The target was a nucleotidyltransferase from Cellulomonas.

Target sequence: MQADDPRARPEHASRLRPSEALRLHRPEIADAIARHHGSDAHVVGSVARGDDDLDSDLDLMVTFAPGTDLFDLMDLIDELERITGVRVDILSSRGRGAVLEAARRDAVPL

Starting antibody Fv, numbered sequentially along each chain: VH: QVQLVQSGAEVKKPGASVKVSCKASGYIFTFSYIHWVRQAPGQGLEWMGEIYAKNGNTNYNEKFKSRVTMTRDTSTSTVYMELSSLRSEDTAVYYCARSRSTIFIFLWGQGTTVTVSS VL: DIQMTQSPSSLSASVGDRVTITCRASQGIDDYLAWYQQKPGKAPKLLIYSPIPDLTGVPSRFSGSGSGTDFTFTISSLQPEDIATYYCQQDYSLPFTFGQGTKLEIK

Modelled complex:
């Protein structure tokens, strides 16, 4: 690899664990959820358990108003990723299935 | 707005290669998989493979593995699919499509018609 | 590979009818199944993703049910704009295979 290799340059990429990004951006996260008609938000998964690492997602469980469509959910996720700089996944609290049931067990209020 | 915009239609001869582009906008490109799905005239949907935009890792359907190459350019937020050694049965519309870990494919490009004829 | 078999392959029905399309996986896929609608000349559109049933953004006449290997897509009261081909797809394991499609026409 020659002098143009990006890996050869002396630079740092600051990355945060999802738990750290949540602490820094909690008001903005809550505001974005509300603007997309979400309520009663909870943190789930590794952040809720306290064992997240740099490769973990910020997993949220959110109650959405009836009639909220999939594209509005995807827009919210994309906005939250822009705010936090970490991958964000959202589960609807009204859903069913084993993944959601496990998530409810770990849920901690946002 | 979040969208996937594909390159225009292609006409190719058998034995040639085609490279279709898919430009993403409106989201963090590196956080998503891009899939390629094709549809021959009057036929169903056929999953060809996927690429993770962050690291370029690919998973190909075995049917296409010897002839397909998927790449991405993070500086332009663009994914490419190249299919080599084209045959007439490769005539199809080729779609790029976006998925996430919590939801599968939810956003599709407009499609690119590739016609392979003598 | 997980084979997805849709039934029927084509269907003709009247406005107001209940329409049912089935999708069978060759092995268990839990509830990792998507339903797409494709109108002529257009890209497919996601209608239902079984793991997130309450966030479909589609008219209430569309619904999906099932888990494991047997899945059903229902239109409770068929409308003229529902003319399309419908596909299921599993996202349980690679390669992410589609059903062969069900073409729906209005009488």
């Amino acid at each position: 690899m020659q002098a143009d290799d990006p890996r050869a340059r002396p630079e740092h990429a600051s990355r945060l664990r999802p738990s750290e990004a949540l602490r820094l951006h909690r008001p903005e996260i809550a505001d974005a959820i509300a603007r997309h008609h979400g309520s009663d938000a909870h943190v789930v998964g590794s952040v809720a358990r306290g064992d997240d690492d740099l490769d973990s997602d910020l997993d949220l469980m959110v109650t959405f108003a009836p009639g909220t469509d999939l594209f509005d959910l995807m827009d919210l996720i994309d906005e939250l990723e822009r705010i936090t700089g970490v991958r964000v996944d959202i589960l609807s609290s009204r859903g069913r299935g084993a993944v959601l049931e496990a998530a409810r067990r770990d849920a901690v209020p946002l | 707005q979040v969208q996937l915009v594909q390159s225009g239609a292609e006409v190719k001869k058998p034995g040639a290669s085609v490279k279709v582009s898919c430009k993403a906008s409106g989201y963090i490109f590196t956080f998503s998989y891009i899939h390629w799905v094709r549809q021959a005239p009057g036929q169903g949907l056929e999953w060809m493979g996927e690429i993770y935009a962050k690291n370029g890792n690919t998973n190909y359907n075995e049917k296409f593995k010897s002839r397909v190459t998927m790449t991405r350019d993070t500086s332009t937020s663009t994914v490419y699919m190249e299919l080599s050694s084209l045959r007439s049965e490769d005539t199809a519309v080729y779609y790029c499509a976006r998925s996430r870990s919590t939801i599968f494919i939810f956003l599709w490009g407009q499609g690119t018609t590739v016609t392979v004829s003598s | 590979d997980i084979q997805m078999t849709q039934s029927p392959s084509s269907l003709s029905a009247s406005v107001g009818d209940r329409v049912t399309i089935t999708c069978r996986a060759s092995q268990g896929i839990d509830d990792y199944l998507a339903w797409y609608q494709q109108k002529p000349g257009k890209a497919p559109k996601l209608l239902i993703y079984s793991p997130i049933p309450d966030l479909t953004g589609v008219p209430s006449r569309f619904s999906g049910s099932g888990s494991g290997t047997d899945f059903t897509f229902t239109i409770s009261s068929l409308q003229p704009e529902d003319i399309a081909t419908y596909y299921c797809q599993q996202d349980y394991s690679l390669p992410f295979t589609f059903g062969q499609g069900t073409k729906l026409e209005i009488k």

All structures and binding outcomes described here were computed rather than measured.

The first round combined heavy Arg100Leu/light Tyr32Asn. Arg100 had formed salt bridges with target Asp78 and Glu81, touched Ile77 and hydrogen-bonded to the Val88 backbone; Tyr32 had no stable contact. The pair was predicted to make binding stronger and became the parent. Leu100 lay against target Leu73, Met74 and Ile77, and in a shifted pose heavy Phe104 and Phe106 reached Leu70. Covering this hydrophobic helix face may have outweighed the lost salt bridges, although Asn32, still without a partner, could have contributed.

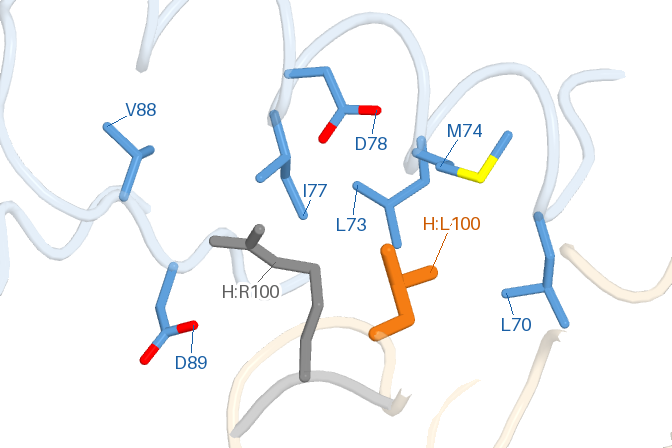
Heavy Arg100Leu near target Leu73, Met74, Ile77 and Asp78, with the old side chain gray, the new one orange and target residues blue. Throughout, dashed lines are the polar contacts of just the one model drawn; the text follows the consensus of the predictions, so the two can differ.

Light Leu55Phe altered a CDR-L2 residue that touched target Phe64, Thr68, Asp69, Leu70 and Leu73 and shared a backbone hydrogen bond with Leu70. In this binder, the substitution reduced predicted binding and was discarded. The ring reached Ser92 but lost Asp69 and the hydrogen bond, while heavy Phe104 and Phe106 left Leu70. It was probably too bulky to fit without disturbing nearby packing.

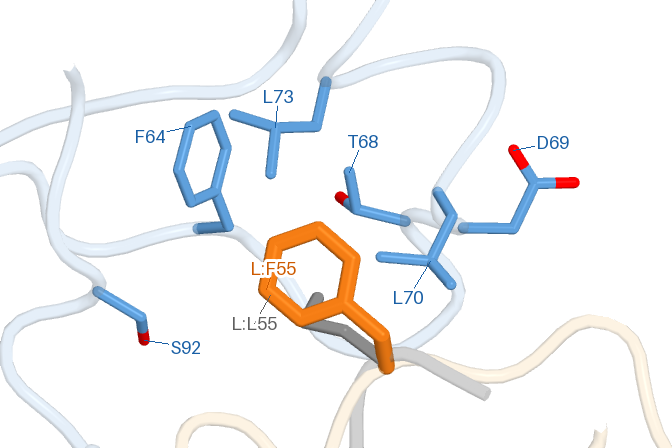
Light Leu55Phe among target Phe64, Thr68, Leu70, Leu73 and Ser92.

Heavy Ser99Glu changed a CDR-H3 position with no persistent target contact. So edited, the binder was expected to bind more strongly, and it became the parent. Glu99 found no steady partner either, and heavy Gly26 lost its backbone hydrogen bond to target Arg82, so the contacts did not explain the gain.

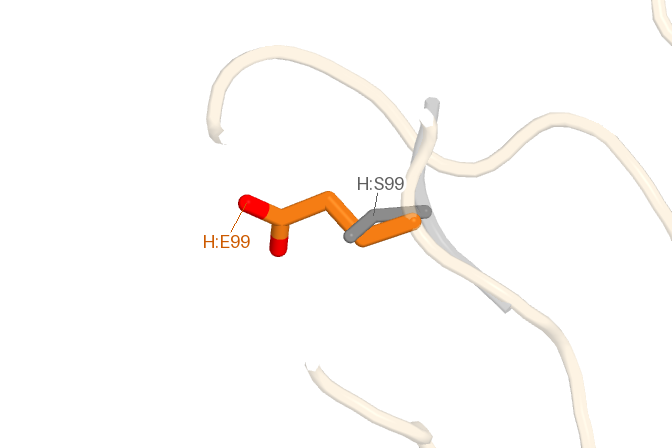
Heavy Ser99Glu, with no target residue close enough to be drawn.

The next round tested heavy Phe31Leu in CDR-H1, where the ring lay across target Glu81, Gly85, Val86 and Arg87 and the backbone hydrogen-bonded to Arg87. The substitution made predicted binding weaker and was dropped. The pose shifted, and leucine kept the hydrogen bond but packed only against Glu81 and Val86. A broad hydrophobic ring apparently covered this loop better.

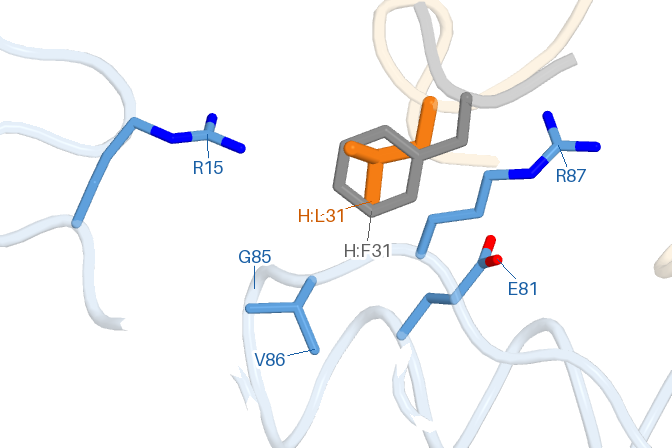
Heavy Phe31Leu beside target Glu81, Gly85, Val86 and Arg87.

Heavy Tyr52Gln/Phe106Ala replaced two aromatic residues. Tyr52 had stacked against and hydrogen-bonded to target Arg87, while Phe106 covered Leu70, Phe71 and Met74. Together they reduced modelled binding, and the parent was kept. Gln52 only grazed target His12, Ala106 made no lasting contact, and the pose moved, taking light Leu46 off Leu70. Either lost ring could have been responsible.

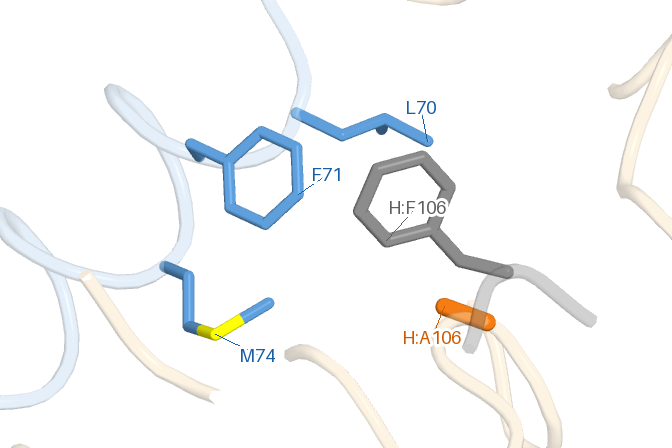
Heavy Phe106Ala near target Leu70, Phe71 and Met74.

Heavy Phe31His/light Asp31Gly changed the ring over target Glu81 and the Gly85–Arg87 loop, along with a CDR-L1 aspartate that hydrogen-bonded to the Gly97 backbone. This variant was predicted to bind less strongly and was set aside. In an altered pose, His31 sat against Asp78 instead, and Gly31 had no stable contact. Both positions had lost their original partners, so neither could be singled out.

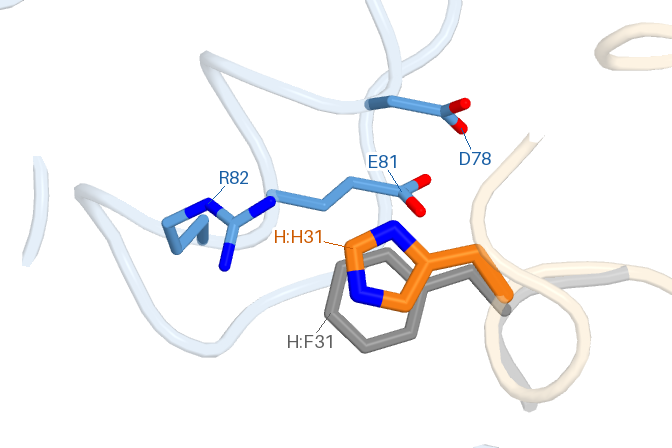
Heavy Phe31His near target Asp78, Glu81 and Arg82, with the old binder laid onto the new pose.

Heavy Phe104Ile replaced a CDR-H3 ring that rested on target Leu70. It made computed binding stronger and was carried forward. Ile104 itself had no steady contact, but new hydrogen bonds joined heavy Ser101 to the Ile90 backbone and light Asp30 to the Ala98 backbone. The smaller side chain may have let neighbouring loops settle more closely against the target.

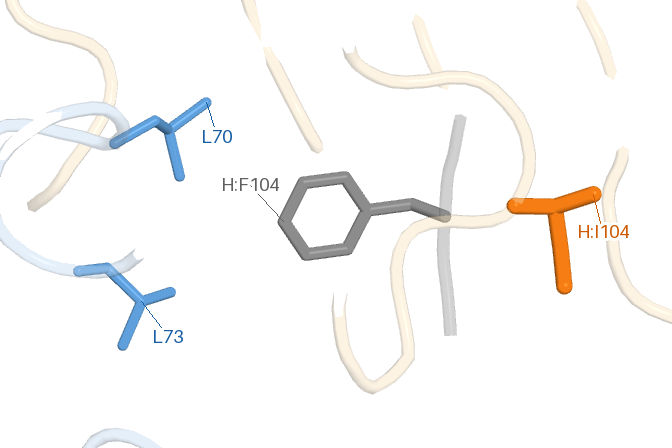
Heavy Phe104Ile near target Leu70 and Leu73.

Light Ile52Asn concerned a CDR-L2 residue packed against target Leu70 and Ser92. In this binder, it was predicted to reduce binding and was not retained. Asn52 lost Leu70 and only brushed Ser92 and Gly95, suggesting that a polar amide was a poor replacement for a hydrophobic side chain here.

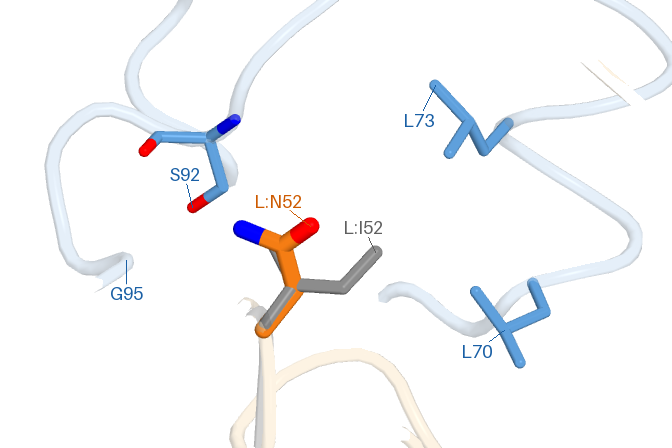
Light Ile52Asn near target Leu70, Ser92 and Gly95.

The following round paired heavy Phe31Leu/light Ile52Asn, removing the ring on the target's Gly85–Arg87 loop and the isoleucine on Leu70 and Ser92. The resulting binder was expected to bind far less strongly, and the parent stood. Leu31 kept only Glu81 packing and the backbone bond to Arg87, while Asn52 again scarcely met the target. Each substitution had been unfavourable alone, and their costs probably accumulated.

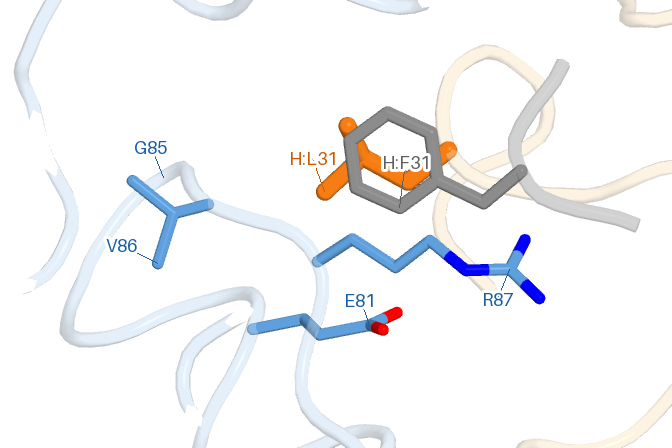
Heavy Phe31Leu beside target Glu81, Gly85, Val86 and Arg87.

Heavy Thr102Lys lengthened a CDR-H3 residue that had only light contact with target Asp89 and Leu91. It made predicted binding weaker and was discarded, even though Lys102 formed salt bridges with Asp57 and Asp59 and packed against Asp89. The contacts did not account for this; desolvating the charges and restraining a flexible lysine may have cost more than the bridges returned.

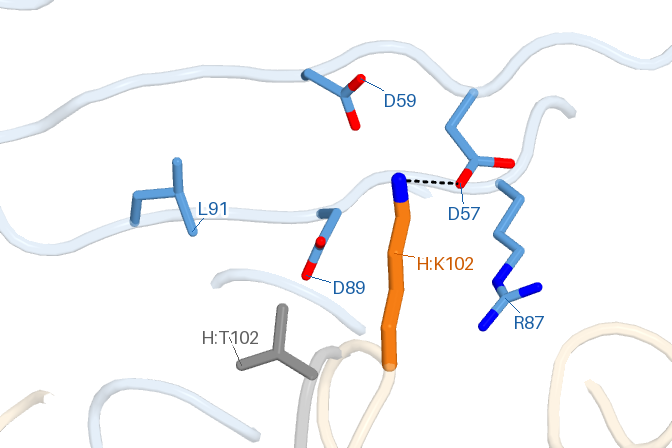
Heavy Thr102Lys near target Asp57, Asp59, Asp89 and Leu91.

Light Ile52Gly removed the side chain lying against target Leu70 and Ser92. Modelled binding fell sharply, and the parent was retained. Gly52 merely skimmed Gly95, and the light chain lost the Asp31 salt bridge and Ser50 backbone bond to target Arg96, as well as the Asp30 bond to Ala98. Isoleucine thus seemed both to supply hydrophobic packing and to steady the surrounding light-chain loops.

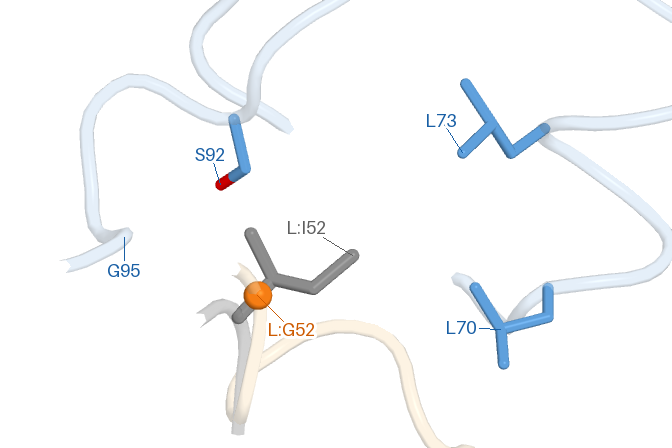
Light Ile52Gly near target Leu70, Ser92 and Gly95.

In heavy Ile28Val/light Asp31Asn, the original isoleucine touched target Glu81 and Arg82. The aspartate lay against Arg96 and Gly97, with a salt bridge to the former and a hydrogen bond to the backbone of the latter. With these substitutions, the binder was predicted to bind less strongly, and neither was kept. Val28 preserved its contacts, whereas Asn31 made only a hydrogen bond to the Arg96 backbone. The lost charge was a plausible cause, though it was not tested alone.

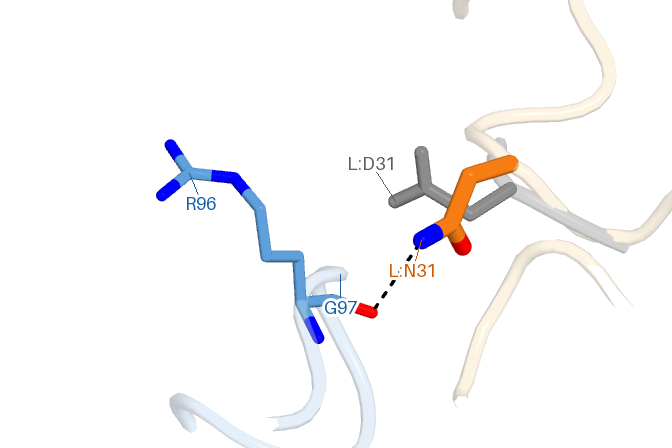
Light Asp31Asn beside target Arg96 and Gly97.

Heavy Ser101Phe/light Asp30Thr altered two polar contacts. Ser101 had hydrogen-bonded to target Arg87, Asp89 and the Ile90 backbone, while Asp30 touched Gly97 and bonded to the Ala98 backbone. The pair made computed binding far weaker and was rejected. Phe101 packed against Leu73, Ile77 and Ile90 without the serine's bonds, Thr30 had no stable contact, and light Asp31 lost its bond to Gly97. The added hydrophobic contact apparently could not offset the losses at both sites.

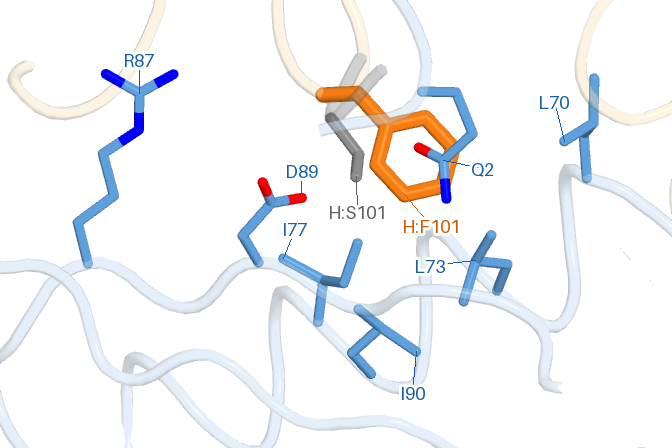
Heavy Ser101Phe among target Leu73, Ile77, Arg87, Asp89 and Ile90.

Light Leu55Val shortened the residue contacting target Phe64, Thr68–Leu70 and Leu73. In this binder, it left predicted binding about the same, so the parent was unchanged. Val55 gave up Leu73 and the backbone bond to Leu70 but kept the other contacts. Light Asp54 gained a salt bridge to target Arg94 as light Asp31 lost its bridge to Arg96, an exchange that may have balanced out.

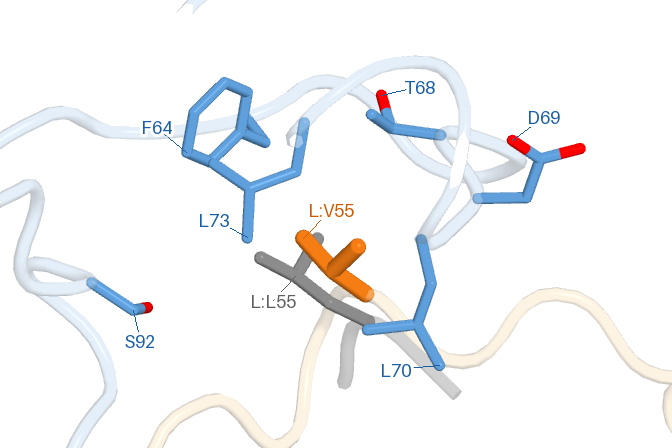
Light Leu55Val among target Phe64, Thr68, Asp69, Leu70 and Leu73.

Heavy Glu99Ile/light Leu55Ile replaced a glutamate that just reached target Arg87 and the leucine seated against Phe64, Thr68–Leu70 and Leu73. This variant was expected to bind far less strongly and was discarded. Ile99 remained marginal, while Ile55 traded Leu73 and the Leu70 backbone bond for contact with Ser92. Light Asp30, Asp31 and Ser50 lost polar bonds to target Ala98 and Arg96, which may explain the decline, although the substitution responsible was not isolated.

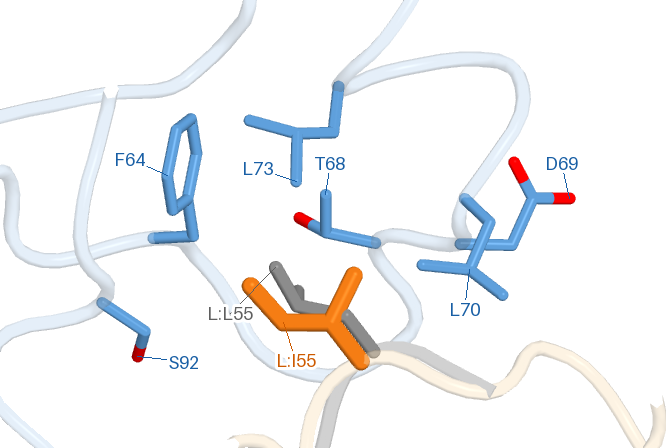
Light Leu55Ile among target Phe64, Thr68, Asp69, Leu70 and Ser92.

The best design overall was therefore the parent established in the seventh round, carrying heavy Ser99Glu/Arg100Leu/Phe104Ile and light Tyr32Asn. It was predicted to bind far more strongly than the starting antibody, with a confidently modelled interface.

Final sequence: VH: QVQLVQSGAEVKKPGASVKVSCKASGYIFTFSYIHWVRQAPGQGLEWMGEIYAKNGNTNYNEKFKSRVTMTRDTSTSTVYMELSSLRSEDTAVYYCARELSTIIIFLWGQGTTVTVSS VL: DIQMTQSPSSLSASVGDRVTITCRASQGIDDNLAWYQQKPGKAPKLLIYSPIPDLTGVPSRFSGSGSGTDFTFTISSLQPEDIATYYCQQDYSLPFTFGQGTKLEIK

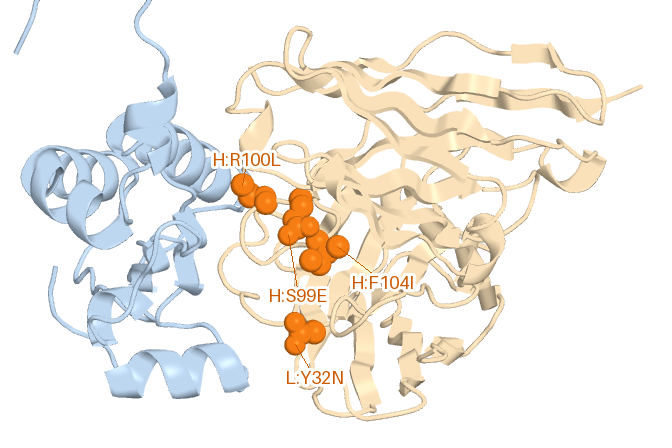
The final complex, with the target pale blue, the binder pale orange and side chains differing from the start as orange spheres.

The predictions favoured hydrophobic coverage of the target helix from Leu70 to Ile77, supplied by heavy Leu100, Ile103 and Phe106 and light Leu46, Ile52 and Leu55. Fit mattered: light position 52 preferred isoleucine to asparagine or glycine, light 55 accepted leucine or valine better than phenylalanine, and heavy 104 preferred isoleucine to phenylalanine. Heavy 31 was best served by phenylalanine across the Gly85–Arg87 loop.

Around this core, the favoured design held a small hydrogen-bonding serine at heavy 101 against target Arg87–Ile90, heavy Arg98 paired with Asp78, and light Asp30 and Asp31 on Arg96–Ala98, although these residues were never varied alone. Glutamate was preferred at heavy 99 for reasons that remained unclear. The predictions argued against stripping the packing from heavy 31 or light 52, loosening the light chain's hold on the Arg96 loop, or adding a lysine at heavy 102 simply to gain salt bridges.